Target, an AsnC/Lrp ligand binding domain-containing transcription regulator from Candidatus Bathyarchaeota: MVENSIFSEKRQQLIQKVKFCHGNHDGLEKLALLAYVLITVQSGSEREFLKQISKFDEVVEANLVIGENDIVIKIDVKDIAQMDQFLTDKLRVLPDVFLTTTMIITEQIKPKKA

Starting nanobody: DVQLVESGGGLVQPGGSLRLSCAASGRTSDIRLTGWFRQAPGKAREFVVAISRSGSTQDAVSLEGRFTISRDNAKNTVYLQINSLRPEDTAVYYCASAKKYYPFGPPEEEDFDYWGQGTLVTVSS

The two are predicted to dock like this:
Amino acid sequence: MVENSIFSEKRQQLIQKVKFCHGNHDGLEKLALLAYVLITVQSGSEREFLKQISKFDEVVEANLVIGENDIVIKIDVKDIAQMDQFLTDKLRVLPDVFLTTTMIITEQIKPKKA
Amino acid sequence: DVQLVESGGGLVQPGGSLRLSCAASGRTSDIRLTGWFRQAPGKAREFVVAISRSGSTQDAVSLEGRFTISRDNAKNTVYLQINSLRPEDTAVYYCASAKKYYPFGPPEEEDFDYWGQGTLVTVSS
Repeated sequence: MVENSIFSEKRQQLIQKVKFCHGNHDGLEKLALLAYVLITVQSGSEREFLKQISKFDEVVEANLVIGENDIVIKIDVKDIAQMDQFLTDKLRVLPDVFLTTTMIITEQIKPKKA
Repeated sequence: DVQLVESGGGLVQPGGSLRLSCAASGRTSDIRLTGWFRQAPGKAREFVVAISRSGSTQDAVSLEGRFTISRDNAKNTVYLQINSLRPEDTAVYYCASAKKYYPFGPPEEEDFDYWGQGTLVTVSS
């Protein structure tokens, strides 16, 4: 368990179960957690924020969106500790962040290549 | 453009260990995933292991955890530690890297944009 995590102990146990269930499914042993993070920033700072967030190793996709949130990112981390560190030490310390919502990905379907 | 150079191959005895290195140069900031493939004589090239920029990993289950990947971002180098070497591990080992990483299923050769020339590992009795 990650002490002082933004995730409750019950939620952390569910996240660990997701990692365990993916271990041997595709003939792979995986050490990875994936998540979407929905982000609301100060009006007018969206493009500068996008530039800043895109430099992090954990961020594999970042998009400006129109809706209740301003930016959606997809992150790839190895465990809960890295996810908490990214969210608290890298994301939420950026200027102009008002709200973040994290959604852990539990299952993926491989898309066909273009 | 990105260049990948493998090193560390050689002749080893069964039960031994070996560490392969993959040094990247050029536009290395574009790389999202680095991995290792291997090709034994007369066989198709197969996926071994990969590591993302954030340190997440994917290992082929058939290798029973004997292959450990790690990275040194300061040196733009990825390492493959091979333990408990067996004669069937004899192969040319290739480093490969990709600009895009969608963590779905087993990585396929077509997913990788850059390839090294390979380094030979021979395991003899």

The nanobody's CDR2 paired backbone to backbone with the target strand at E29 and L31, while its serines hydrogen-bonded to target D76. CDR3 reached target L34 and the target loop around Q108 and K110. Residues belong to the binder unless marked as the target's, and numbering is sequential along each chain. All structures and rankings here came from computation, not measurement.

The starting nanobody served as the reference until a design outranked it. The first substitution, F104Q, replaced a CDR3 ring resting against target Q108, K110 and P111. The design ranked about the same and was set aside. Glutamine kept only the contact with target K110, but P103 gained contacts with target V60 and Q108, perhaps offsetting the loss.

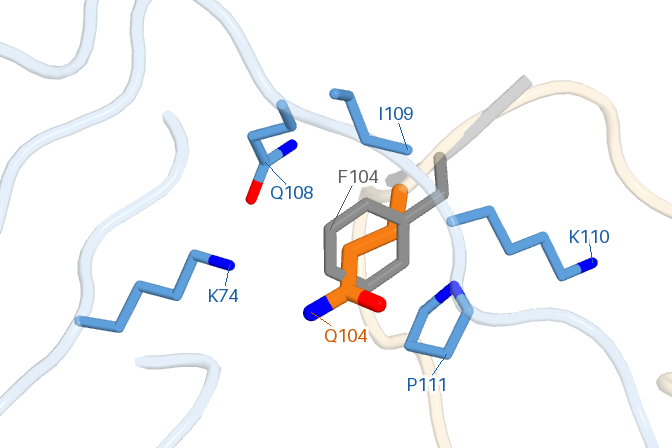
F104Q near target Q108, K110 and P111, with the old side chain gray, the new one orange and target residues blue. Only one of the repeated predictions is pictured each time, with dashes for its possible hydrogen bonds; some don't hold up in repeat predictions, and the text doesn't count them.

Q58E changed a CDR2 glutamine that only grazed target L28, E29 and K30. It ranked worse than the reference. No reliable complex was predicted, though a negative charge near target E29 may have been unfavorable.

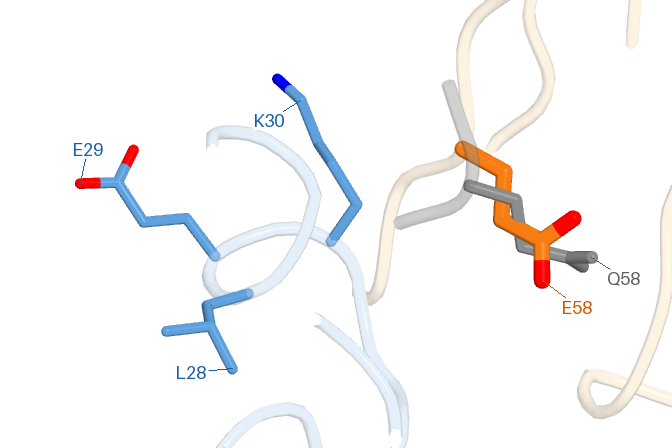
Q58E beside target L28, E29 and K30.

F104M exchanged the ring lying on target Q108, K110 and P111 for a flexible, nonpolar side chain. The ranking hardly moved, and the reference stayed. Methionine still touched target K110 and P111, and P103 gained the same contacts as with glutamine. In this pose, the ring seemed dispensable.

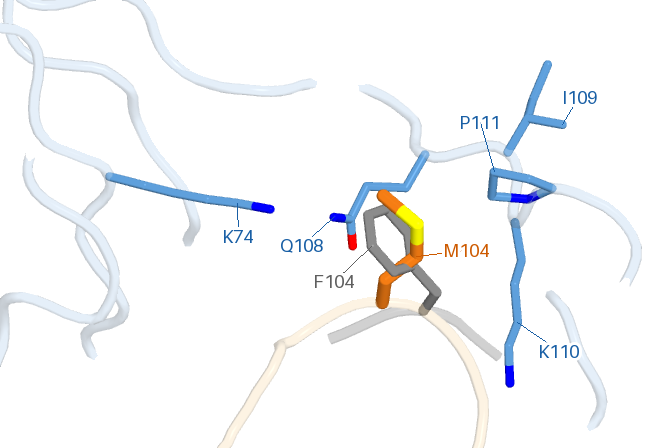
F104M near target Q108, K110 and P111.

The next design combined S54D, T57I and G105Y. In CDR2, S54 had touched target E58 and hydrogen-bonded to target D76 and Q82, while T57 paired with the backbone of target L31. In CDR3, G105 had brushed target D26, L28 and K30. This combination ranked far lower and gave no dependable pose. Aspartate beside two target acids was a plausible cause, although its effect was not isolated.

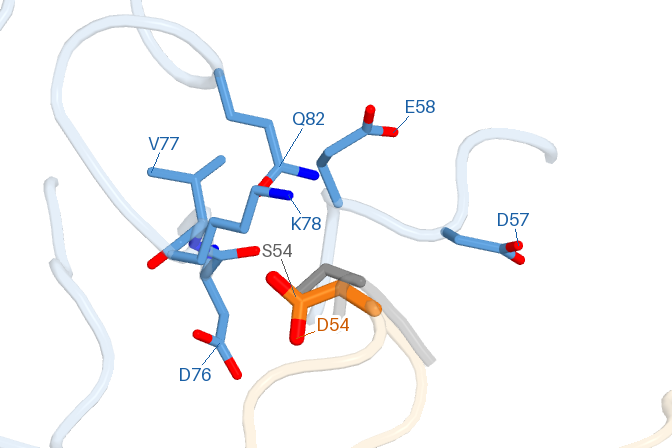
S54D among target D57, E58, D76 and Q82.

P103S and F104L altered CDR3 neighbors, the proline lying against target L34 and the phenylalanine against target Q108, K110 and P111. The pair ranked worse, and the binder could not be placed with confidence. Since position 104 had tolerated other side chains, losing the proline's rigidity may have mattered more.

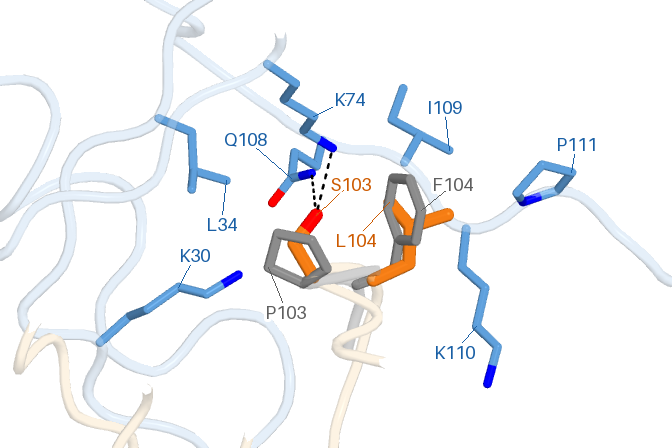
P103S and F104L near target L34, Q108, K110 and P111.

Y101F, F104Y and G105Y came together in CDR3. Y101 had rested on target D76 and F104 on target Q108, K110 and P111, while G105 made only glancing contact. The design ranked better and became the reference. F101 touched target A32 as well as D76. Y104 lay against target H22, L34 and I105 through Q108, hydrogen-bonding to the backbone of target L34 and I105. Y105 covered target Q108 through K110 and bonded to that loop's backbone. The broader CDR3 footprint probably outweighed the bonds that S52 and S56 lost to target D76, but no single substitution could be credited.

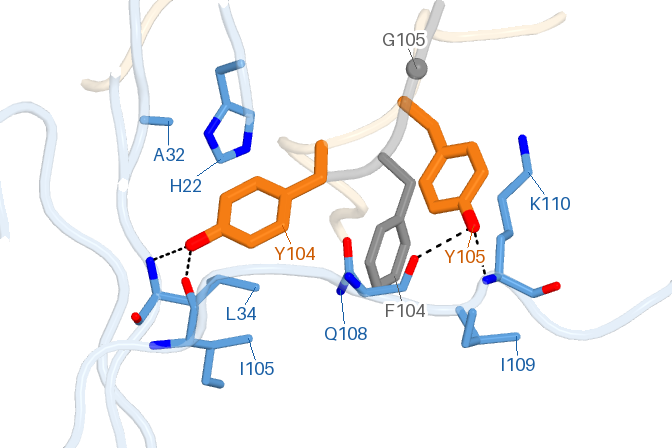
F104Y and G105Y near target H22, L34, I105 and Q108, with the old binder laid onto the new pose.

D59S replaced a CDR2 aspartate close to target E29, and Y105T replaced the tyrosine lying along target Q108 through K110. Together they ranked higher, and both were carried forward. S59 paired with the backbone of target E29, T105 made little contact, and S52 and S56 regained their bonds to target D76. Relief of charge repulsion or a better seated CDR2 could explain the gain, and the contacts of Y105 were apparently not essential.

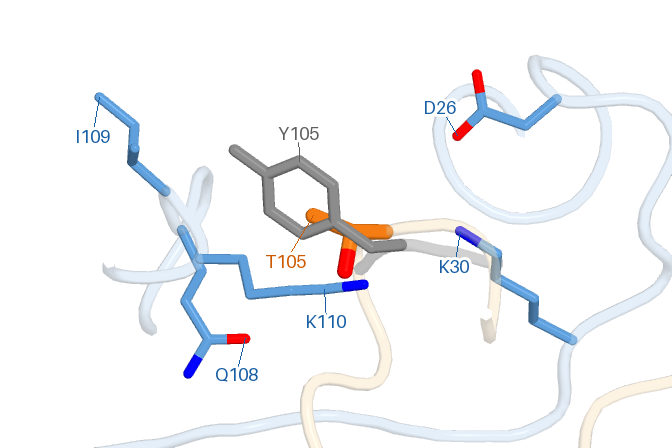
Y105T near target D26, K30, Q108 and K110.

S54L put leucine in place of the serine that touched target E58 and bonded to target D76 and Q82. On its own, it ranked far worse. With no trustworthy pose to inspect, the likely reason was that a bulky side chain without a hydroxyl fitted this polar spot poorly. A need for a small hydrogen bond donor would also fit the design containing S54D.

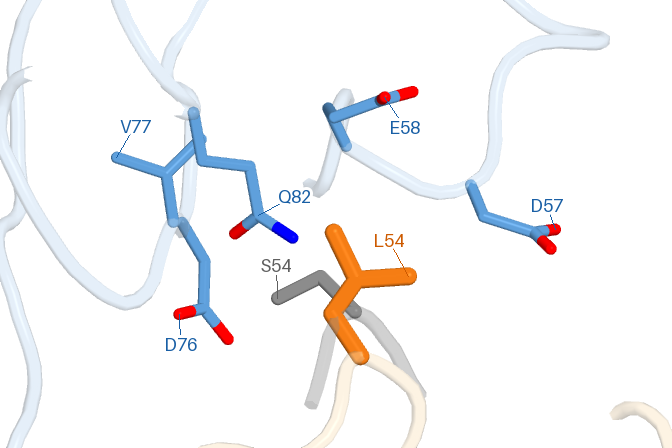
S54L among target E58, D76 and Q82.

T57N was paired with Y104F. T57 had bonded to target L31 through its backbone, and Y104 to the backbone of target L34 and I105. The design ranked level with the reference, so neither substitution was kept. N57 preserved the pairing, which needs no particular side chain. F104 lost the hydrogen bonds but still lay along target I105 through Q108, suggesting that the ring mattered more than its hydroxyl.

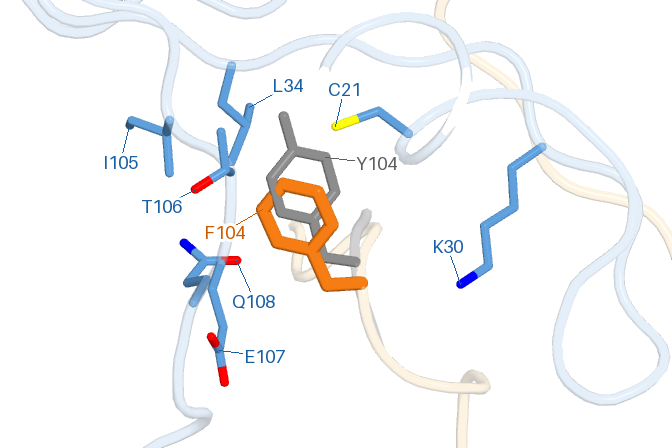
Y104F beside target C21, L34 and I105 through Q108.

Q58I changed the glutamine that skimmed target L28, E29 and K30. It ranked better, giving a new reference. Isoleucine settled against target L28 and K30, where a leucine and the hydrocarbon stem of a lysine can offer a nonpolar surface. That reading also agreed with the lower rank of glutamate here.

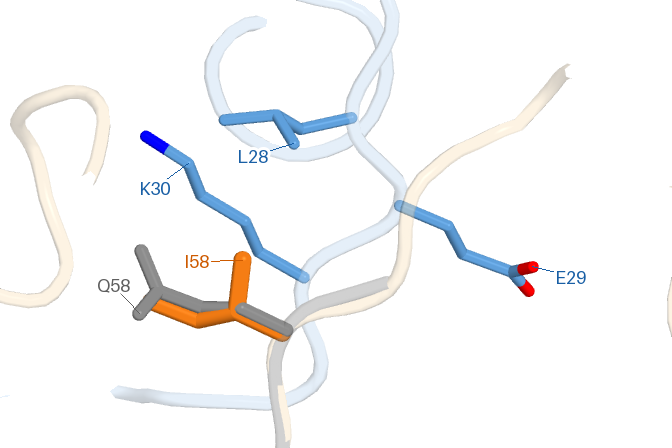
Q58I beside target L28, E29 and K30.

R32Y, Y102D and E110Q spanned CDR1 and CDR3. R32 had bonded to the backbone of target D57 and touched target V60, Y102 had covered target Q108, K110 and P111, and the E110 backbone had bonded to target K113. The result ranked far lower. Y32 kept the arginine's contacts and added a bond to target D76, but D102 and Q110 made no lasting contact. Losing the ring at 102 was a likely contributor, though the substitutions were not separated.

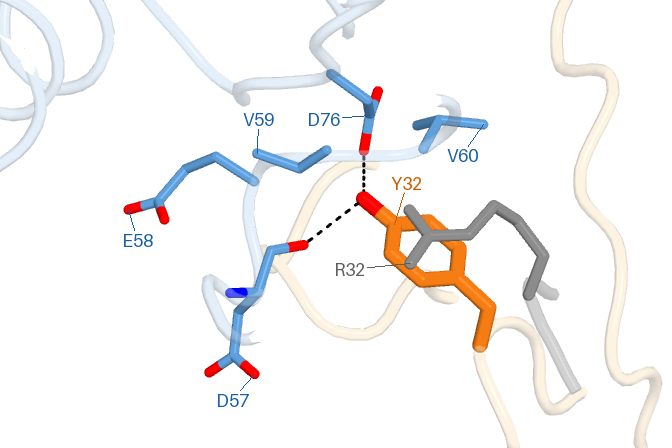
R32Y near target D57, V60 and D76.

Another design carried S52N, Y102F and P107I. S52 had bonded to target D76, Y102 had lain on target Q108, K110 and P111, and P107 had scarcely reached target L28. It ranked far worse. Yet N52 and F102 kept their predecessors' contacts, and I107 leaned on target L28. S54 lost a bond to target D76, but the contacts did not readily explain so large a drop.

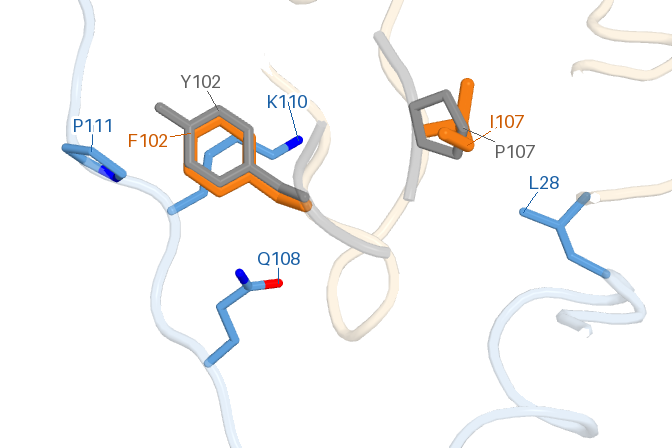
Y102F and P107I with target L28, Q108, K110 and P111.

E110D shortened the CDR3 residue whose backbone bonded to target K113. The rank was essentially unchanged, and E110 stayed. Aspartate added some contact with that lysine and kept the bond, which presumably did not depend on side chain length.

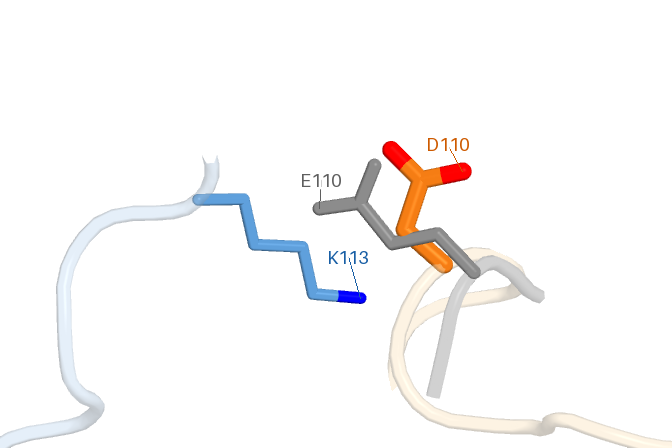
E110D beside target K113.

T105Q lengthened a residue that lightly touched target K30, Q108 and K110. This design ranked about the same and was not adopted. Glutamine bonded to the backbone of target Q108 and rested on target K110, but the cost of ordering a flexible side chain may have cancelled the benefit.

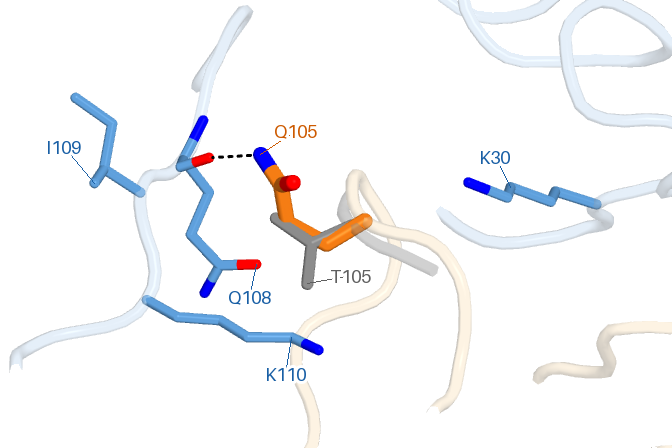
T105Q near target K30, Q108 and K110.

Y102K, Y104F and D111G all fell in CDR3. Y102 had covered target Q108, K110 and P111, Y104 had nestled by target H22, L34 and I105 through Q108, and D111 had formed a salt bridge with target K110. The design ranked far lower than the reference. K102 and G111 had no stable contacts, and F104 covered less surface. Since Y104F had been tolerated earlier, the likelier cause lay around target K110, where the binder lost a ring and an acid while adding a positive charge.

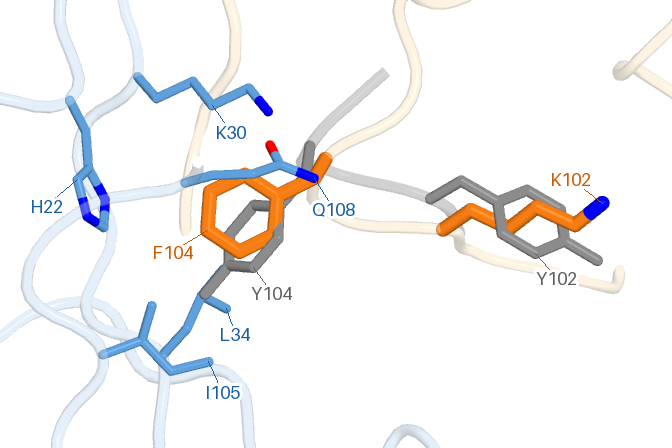
Y104F and Y102K with target H22, L34, I105 and Q108, the old binder laid onto the new pose.

R32N, G55N and Y102S changed each CDR. R32 had contacted target D57 and V60, G55 had grazed target K78, and Y102 had rested on target Q108, K110 and P111. These substitutions ranked far worse. N32 and N55 hardly reached the target, while S102 offered a bond to target Q108 in place of broad packing. Lost coverage at 32, 102 or both probably contributed.

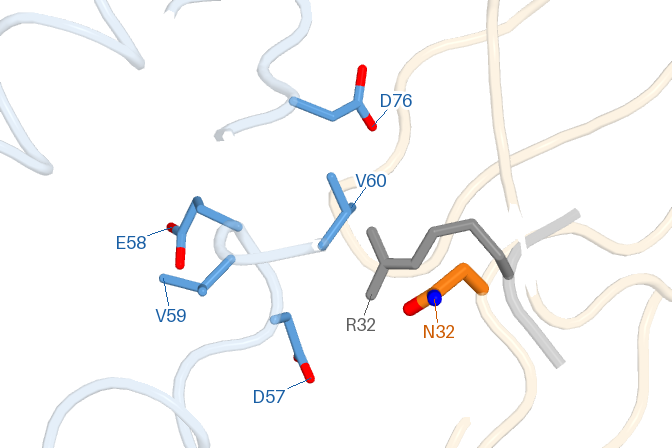
R32N near target D57, V60 and D76.

The best design carried Q58I, D59S, Y101F, F104Y and G105T. It ranked far better than the start, and its interface was predicted with confidence.

Final nanobody: DVQLVESGGGLVQPGGSLRLSCAASGRTSDIRLTGWFRQAPGKAREFVVAISRSGSTISAVSLEGRFTISRDNAKNTVYLQINSLRPEDTAVYYCASAKKFYPYTPPEEEDFDYWGQGTLVTVSS

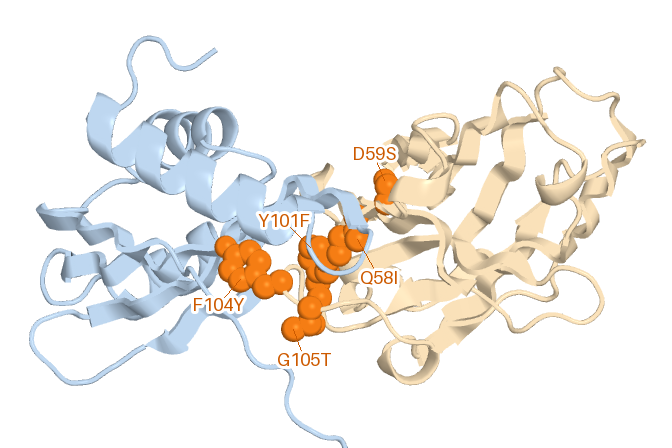
The whole final complex, with the target pale blue, the binder pale orange and side chains that differ from the start as orange spheres.

The predictions favored a binder whose CDR2 paired with the target strand at E29 and L31, with a nonpolar side chain at 58 against target L28 and K30 and, less certainly, a neutral one at 59. Serines at 52, 54 and 56 supplied hydrogen bonds to target D76, with the clearest case for a small polar residue at 54. R32 held the edge by target D57 and V60.

In CDR3, the favored arrangement placed F101 on target D76, P103 on target A32 and L34, an aromatic ring at 102 over target Q108, K110 and P111, and another at 104 along target I105 through Q108. E108 and D111 complemented the charge of target K110, while position 105 needed little contact. The predictions argued against bulk at 54 and an acid at 58. From combined substitutions only, they also cautioned against an acid at 54 and against losing the ring at 102, the proline at 103 or the acid at 111.